The target is bifunctional adenosylcobalamin biosynthesis protein.

Target sequence: MTAFVSGGARSGKSAVAERLTLAWQQRRGGPRFYLATATASDSEMAARIERHRRERASGWTTREVPLALGKALAEVPAGATVLLDCLTLWASRALYEAGFDEEEGCAELAELLLDAGKRQIALVVVSNDLNEDLPPRDAETWRYLAFLQRLHRQLAMEADRVVEVVAGMAIEWKTDEEPAP

Starting minibinder sequence: SKLVRQFKRIARKHFNAFLEGKFSNEDAVKVIVTLVYRFALANGVPTGEVVKKAEKVLRKALKKYHKAGGGSKDGLDIDKLLAEFLEIVAEAQ

Predicted structure:
């Protein structure tokens, strides 16, 4: 069971994603994990990581996402519920630290989703909204946005739920509930 | 088309949640305008003017709804608003 949660900066996407993760874990039982994709040097991400560590009594276990995203669940037991925060930062690291091309990066995401499905791990993936309307100024920005767009399309196709967060409000683009006629 | 049906379904759901008191006026504007933006993108239409026109139409309708007392499903003509949004996107071709 997979959810894709996106939104702009300060949209409330992290809070929505955390509530979804908690609701899924409370229904399913088992442990709850927070997987972070940034180092402590990113001050906003560092604050979120530290908050989750301090909330250890609330049942969160915090881990770092490796550059090989397909192995991100290696230390996560079957049946767990996982919040991955965030795909945007991983995509940057995949291209510019790991040297993955787009195909290798997409294969890493596919491996992650396959592993989650095989081991019945509920996975919530957070990413930033893409503004597809403005052309990039340079080739490196274009390459990164094209890569991230491919990852988002794959997630939107494969996820059971697709949620965009605007002003703290969830827009359900895809739900596992029956759509209205 | 499939895109039109999806847009209408999601927009109607959020308009109904607004009428049930689940959104503030400003949050409803942000959500509905985002839906129009995504619909315009999916149709390959420039979004800047579409978003401006859609927001203006929506704010006018919400102002009229609140002057009429609010709190009634009959006070906000959702079908008319959806038709106006579709027309705005179509005219931007």

All structures and binding outcomes here are computed predictions, not measurements.

The binder's loop residue Phe23 rests against the target's Met169. Claim: the Phe23Gln variant and the starting design are predicted to bind about equally. True or false?

Result: False; the variant is predicted to bind worse. It has no reliable placement on the target, perhaps because polar glutamine is a poor partner for methionine's greasy side chain.

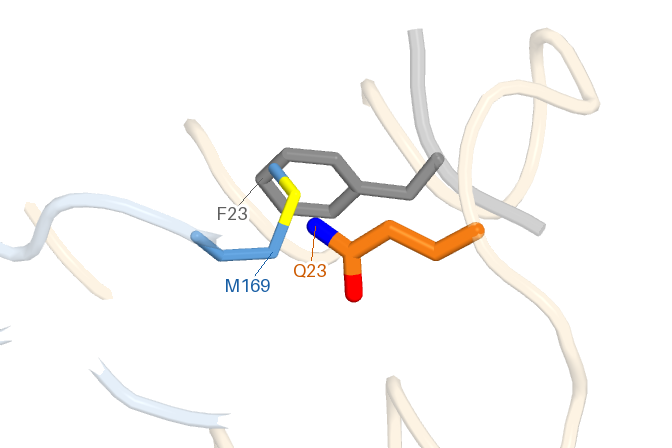
Phe23Gln beside the target's Met169, with the old side chain gray, the new one orange and target residues blue. Dashes in these pictures mark polar contacts in a single prediction; a bond that most other predictions lack is treated as absent in the text.

Arg9, in the binder's first helix, makes no lasting target contact. Does Arg9Phe damage the interface?

Result: Yes, predicted binding suffers, and the binder's position becomes uncertain. The contacts do not explain why, though replacing a charge with an exposed oily ring may be unfavorable.

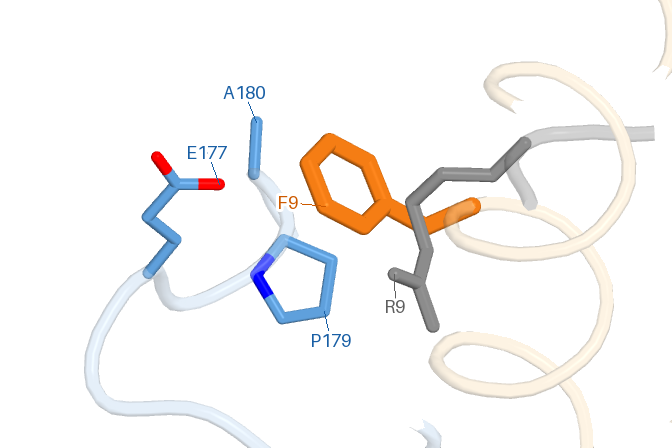
Arg9Phe, shown with the target's Glu177, Pro179 and Ala180.

Leu41, in the binder's second helix, also lacks a consistent partner. What is the net effect of Leu41Gln?

Result: A large net gain in predicted binding, making this variant the running best. Gln41 forms a hydrogen bond with Glu132 in a target loop. Its amide probably suits this acidic edge because it can donate a hydrogen bond, which leucine's side chain cannot.

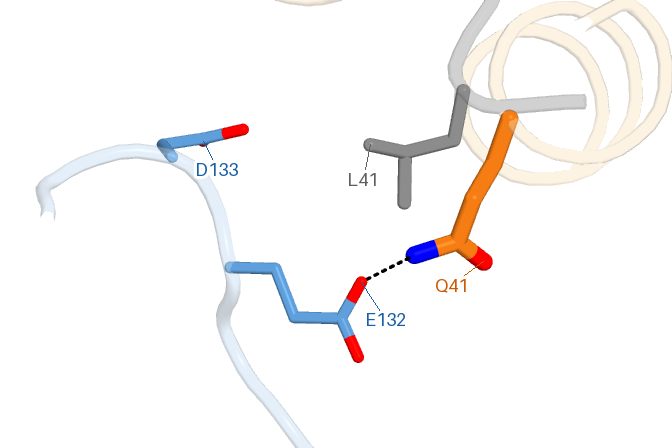
Leu41Gln with the target's Glu132 and Asp133.

In the running best, Gln6 hydrogen-bonds to the backbone of the target's Trp173, while His14, Phe23 and Asp27 lie against the target's Ile171, Met169 and Ala167, respectively. Is Gln6Val + His14Val + Phe23Met + Asp27Trp harmful or helpful?

Result: Very harmful to predicted binding, with no dependable model of the complex. Valine cannot form a side-chain hydrogen bond, and tryptophan may crowd the target loop, but no edit can be singled out.

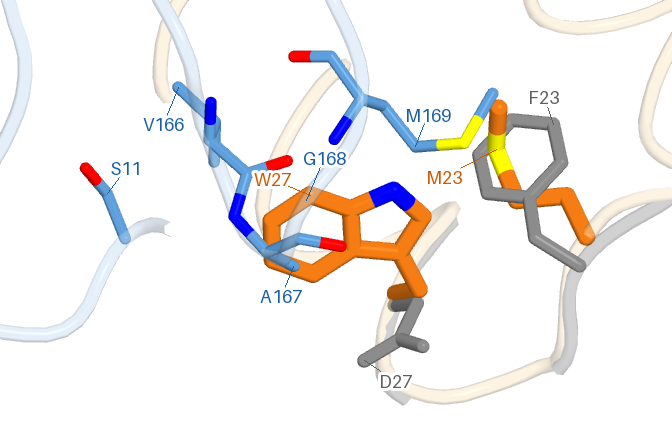
Asp27Trp and Phe23Met, overlaid on the earlier design's pose, with the target's Val166, Ala167 and Met169.

The binder's Arg38 forms salt bridges with the target's Asp129 and Glu164 and leans on its Trp173, whose backbone bonds to binder Gln6. Binder Arg9 grazes target Pro179, and binder Tyr37 skims target Leu130 through Asp133. Does Gln6Phe + Arg9Leu + Tyr37His + Arg38Asp make a better or a worse binder?

Result: A far worse binder, by prediction, and one that cannot be placed with confidence. Aspartate at 38 would face two acidic partners, so repulsion is a plausible cause, though the other edits may contribute.

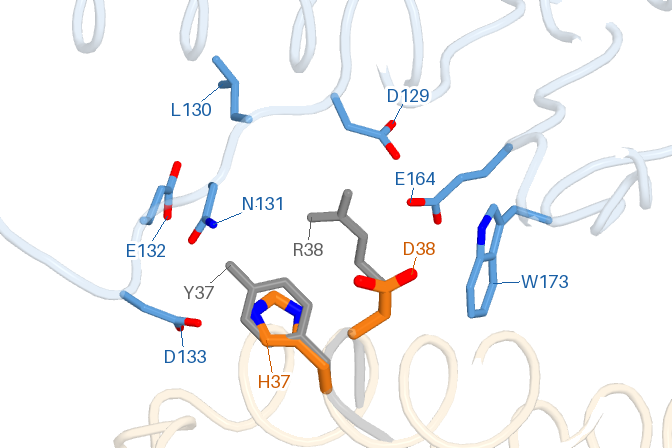
Arg38Asp and Tyr37His, overlaid on the earlier design's pose, with target residues including Asp129, Glu132, Glu164 and Trp173.

Gln6 reaches from the binder's first helix to the backbone of the target's Trp173. Would the Gln6Lys variant bind more weakly than the running best, or more strongly?

Result: Probably neither; the predictions are roughly equal, and Gln6 stays. Lysine keeps the hydrogen bond and also lies against the tryptophan, suggesting that either long donor side chain can serve.

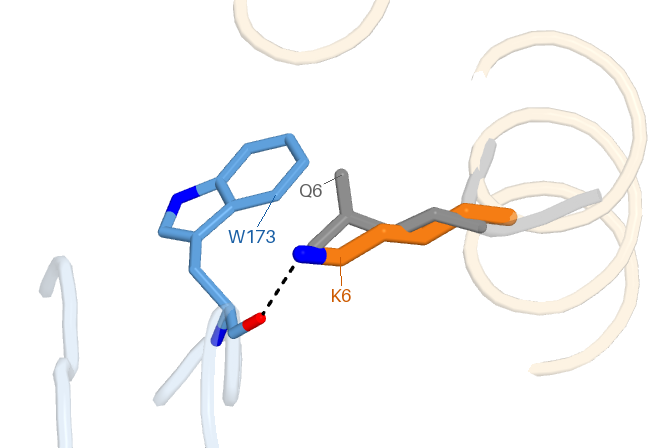
Gln6Lys beside the target's Trp173.

Binder Gln6 and Phe23 meet target Trp173 and Met169, while Ala28 in the binder's second helix and Gly75 in a loop have no regular partners. Claim: Gln6Lys + Phe23Met + Ala28Leu + Gly75Ala leaves predicted binding about equal. True or false?

Result: False; the variant is predicted to bind worse. Lys6 keeps the backbone bond, Met23 still meets target Met169, and Leu28 and Ala75 gain no partners, so the contacts leave the loss unexplained. Since Gln6Lys alone is neutral, suspicion falls on the other three.

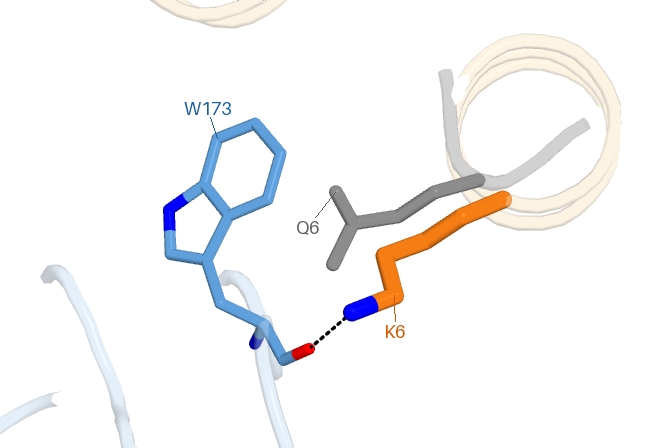
The Gln6Lys edit of this variant, with the target's Trp173.

Asn25, early in the binder's second helix, does not steadily engage the target. Does Asn25Asp damage the interface?

Result: No, predicted binding holds, though the edit is not carried forward. Asp25 likewise finds no partner. Elsewhere, a hydrogen bond from binder Thr47 to target Asp133 disappears, apparently at little cost.

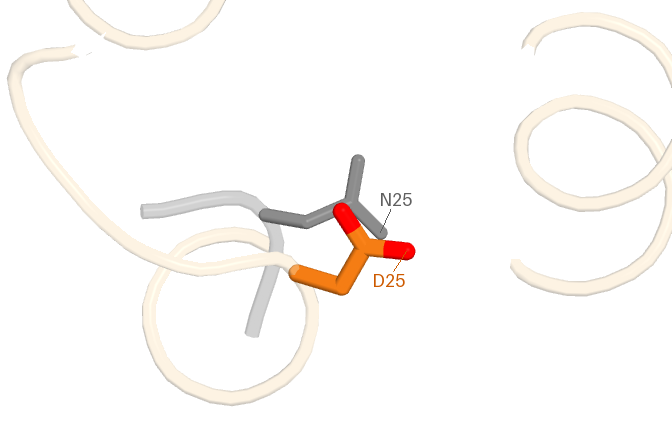
Asn25Asp, with no target residue near enough to draw.

The ring of binder Phe23 sits against target Met169. What is the net effect of Phe23Ile?

Result: A net loss in predicted binding. Isoleucine still touches the methionine, so being hydrophobic seems insufficient. Its shorter, branched shape may cover that side chain less well.

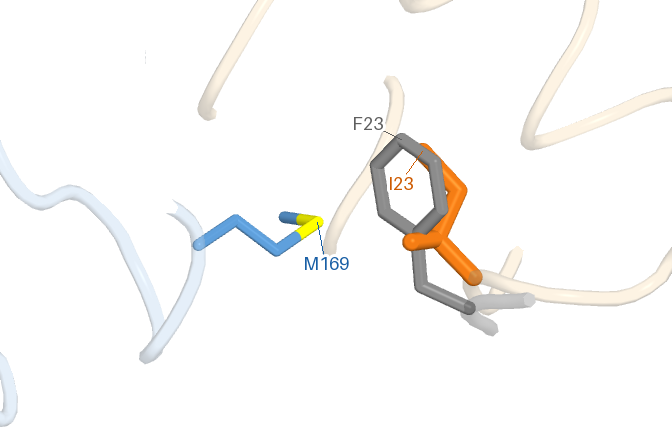
Phe23Ile beside the target's Met169.

Binder Leu35 nestles against target Ile171 and Trp173, and binder Arg38 pairs with target Asp129 and Glu164. The binder's Arg9 and Tyr37 make only glancing contacts. Is Arg9Glu + Leu35Ile + Tyr37Asn + Arg38Tyr harmful or helpful?

Result: Very harmful, according to the prediction. Ile35 keeps both partners, Glu9 and Asn37 hold none, and binder Thr47 loses its bond to target Asp133. Tyr38 still meets target Trp173 but forfeits the salt bridges, probably the main cost, although this variant does not isolate it.

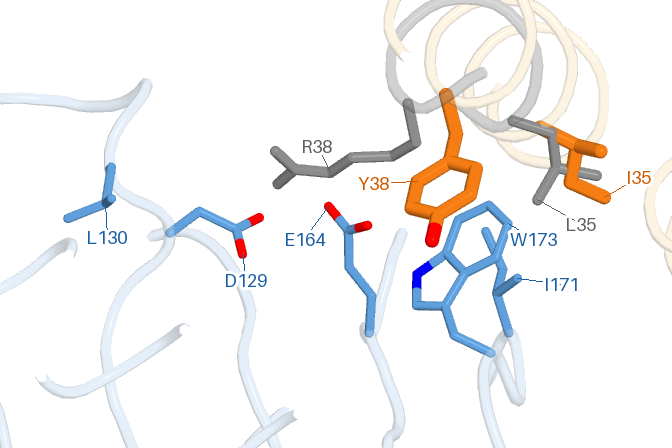
Arg38Tyr and Leu35Ile with the target's Asp129, Glu164, Ile171 and Trp173.

From the binder's second helix, Leu35 contacts the target's strand residues Ile171 and Trp173. Does Leu35Phe make a better or a worse binder?

Result: A far worse predicted binder. No convincing bound arrangement emerges, which suggests that the space is too tight for a rigid aromatic ring.

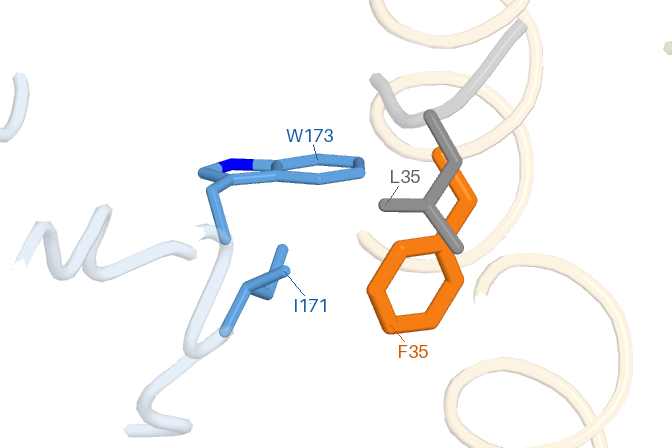
Leu35Phe with the target's Ile171 and Trp173.

Binder Phe23 covers target Met169, and binder Arg38 bridges target Asp129 and Glu164. Binder Lys30 brushes target Val166 and Ala167, as binder Tyr37 does target Leu130 through Asp133. Would Phe23Tyr + Lys30Arg + Tyr37Ala + Arg38Glu make binding weaker or stronger?

Result: Much weaker, the prediction says, and the binder's placement is unresolved. Glutamate at 38 would bring a negative charge to an acidic patch, a likely problem that cannot be separated from the other edits.

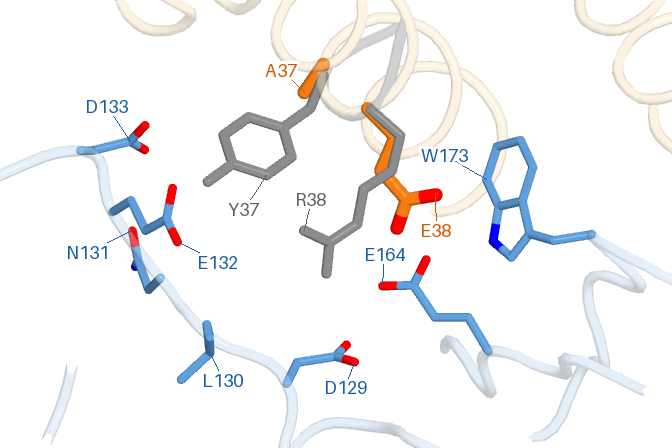
Arg38Glu and Tyr37Ala, overlaid on the earlier design's pose, with target residues including Asp129, Glu132, Glu164 and Trp173.

Binder Leu35 makes hydrophobic contact with target Ile171 and Trp173. Claim: the Leu35Ile variant and the running best are predicted to bind about equally. True or false?

Result: False; the variant is predicted to bind better and becomes the running best, carrying Ile35 alongside Gln41. The partners are unchanged, so the contacts alone do not explain the gain. Isoleucine may fit more snugly by branching nearer the backbone, without phenylalanine's extra bulk. Its benefit was apparently masked in the earlier combination.

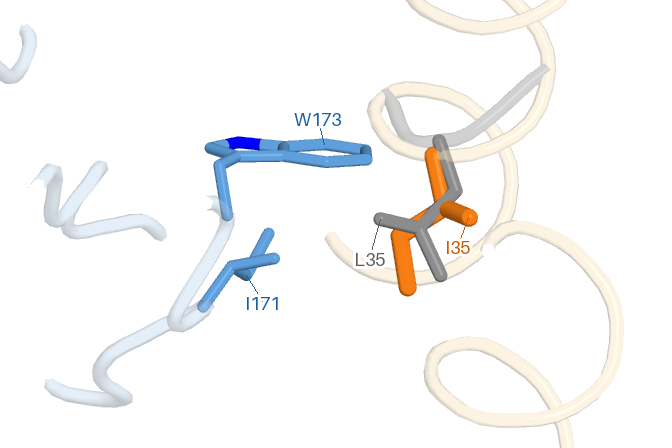
Leu35Ile with the target's Ile171 and Trp173.

Binder Tyr37 now grazes target Glu132 and Asp133, and binder Gln41 hydrogen-bonds to that glutamate. Binder Gln6 and Phe23 still meet target Trp173 and Met169. Does Gln6Lys + Phe23Met + Tyr37Lys + Gln41Glu damage the interface?

Result: No, predicted binding benefits, and all four edits enter the running best. Lys6 bonds to and lies along target Trp173, Met23 contacts target Met169, and Lys37 forms a salt bridge with target Glu132. However, Glu41 puts a like charge near that same glutamate, and binder Thr47 loses its bond to target Asp133. The new salt bridge may outweigh these drawbacks, but no variant tests Tyr37Lys alone.

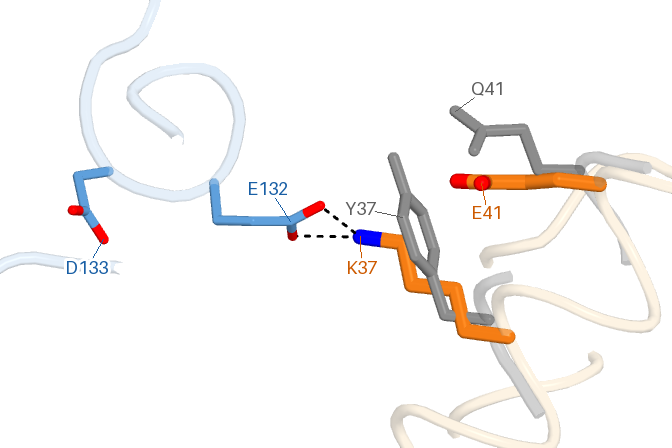
Tyr37Lys and Gln41Glu with the target's Glu132 and Asp133.

Binder Lys6, Asp27 and Thr34 contact target Trp173, Ala167 and Val166, respectively, while binder Arg38 pairs with target Asp129 and Glu164. What is the net effect of Lys6Ile + Asp27Asn + Thr34Ile + Arg38Val?

Result: A large net loss in predicted binding, with no trustworthy bound position. Valine cannot make arginine's salt bridges, and isoleucine's side chain cannot donate a hydrogen bond as lysine's can. Either may matter, as may the other edits.

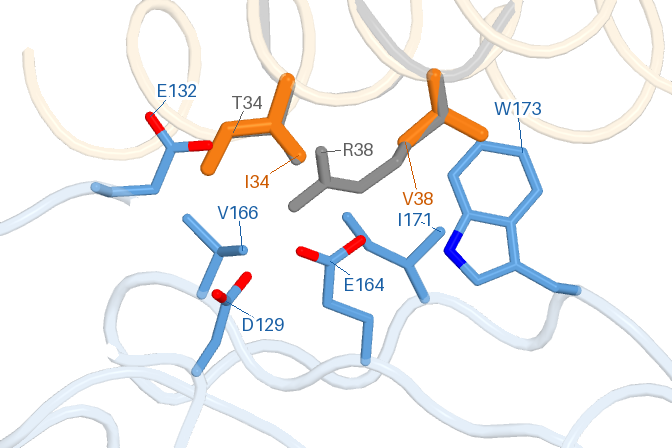
Arg38Val and Thr34Ile, overlaid on the earlier design's pose, with target residues including Asp129, Glu164, Val166 and Trp173.

Val31, in the binder's second helix, sits among target Val166, Met169 and Ile171. Binder Ala17 just reaches that methionine, binder Asp27 meets target Ala167, and binder Arg38 holds its salt bridges. Is Ala17Leu + Asp27Leu + Val31Tyr + Arg38Val harmful or helpful?

Result: Very harmful to predicted binding, so the running best stands. The modelled complex is uncertain. Tyrosine may overfill valine's hydrophobic niche while Arg38Val removes the charge pairing, but their shares of the loss are unknown.

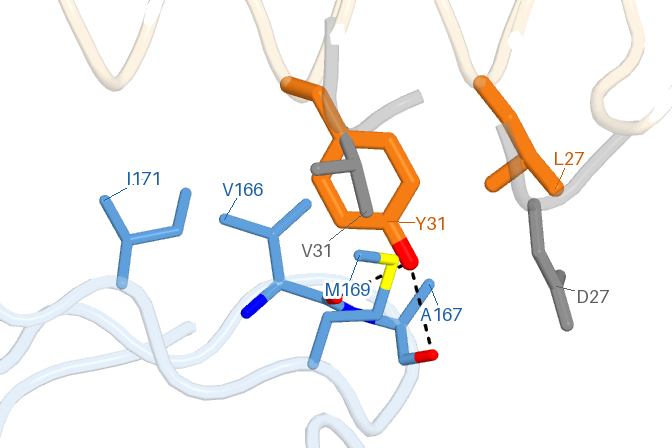
Val31Tyr and Asp27Leu with the target's Val166, Ala167, Met169 and Ile171.

The overall best differs from the start by Gln6Lys + Phe23Met + Leu35Ile + Tyr37Lys + Leu41Glu. It is predicted to bind far better, with a confidently modelled interface.

Final sequence: SKLVRKFKRIARKHFNAFLEGKMSNEDAVKVIVTIVKRFAEANGVPTGEVVKKAEKVLRKALKKYHKAGGGSKDGLDIDKLLAEFLEIVAEAQ

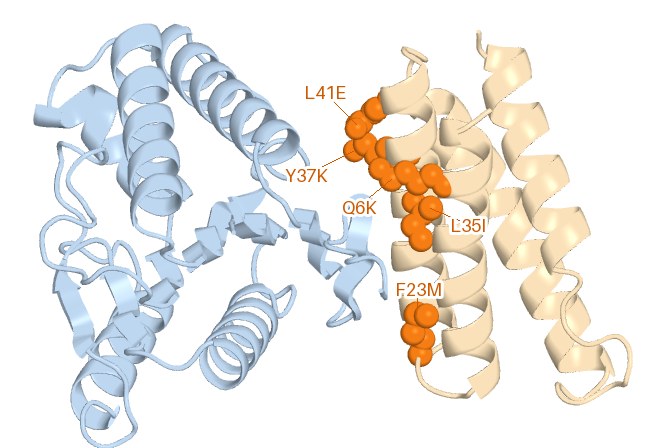
The whole final complex, with the target pale blue, the binder pale orange and side chains that differ from the start as orange spheres.

The predictions favor a binder that closely covers the target's hydrophobic strand residues Val166, Met169, Ile171 and Trp173. Binder Ile10, His14, Met23, Val31, Thr34 and Ile35 supply that cover, with Asp27 against target Ala167. Binder position 35 prefers isoleucine to leucine. Position 23 does better with phenylalanine than with glutamine or isoleucine, and accepts methionine in at least one combination. At position 6, either glutamine or lysine can bond to the target backbone.

Toward the target's acidic residues, the predictions favor positive charges and hydrogen-bond donors: binder Arg38 for target Asp129 and Glu164, and binder Gln41 or probably Lys37 for target Glu132. Binder Glu41 is tolerated beside Lys37, with no evidence that it helps. The predictions argue against phenylalanine at binder positions 9 and 35, possibly against bulk at 27 and 31, and against replacing Arg38, since every variant lacking it fares far worse, though always with other edits present.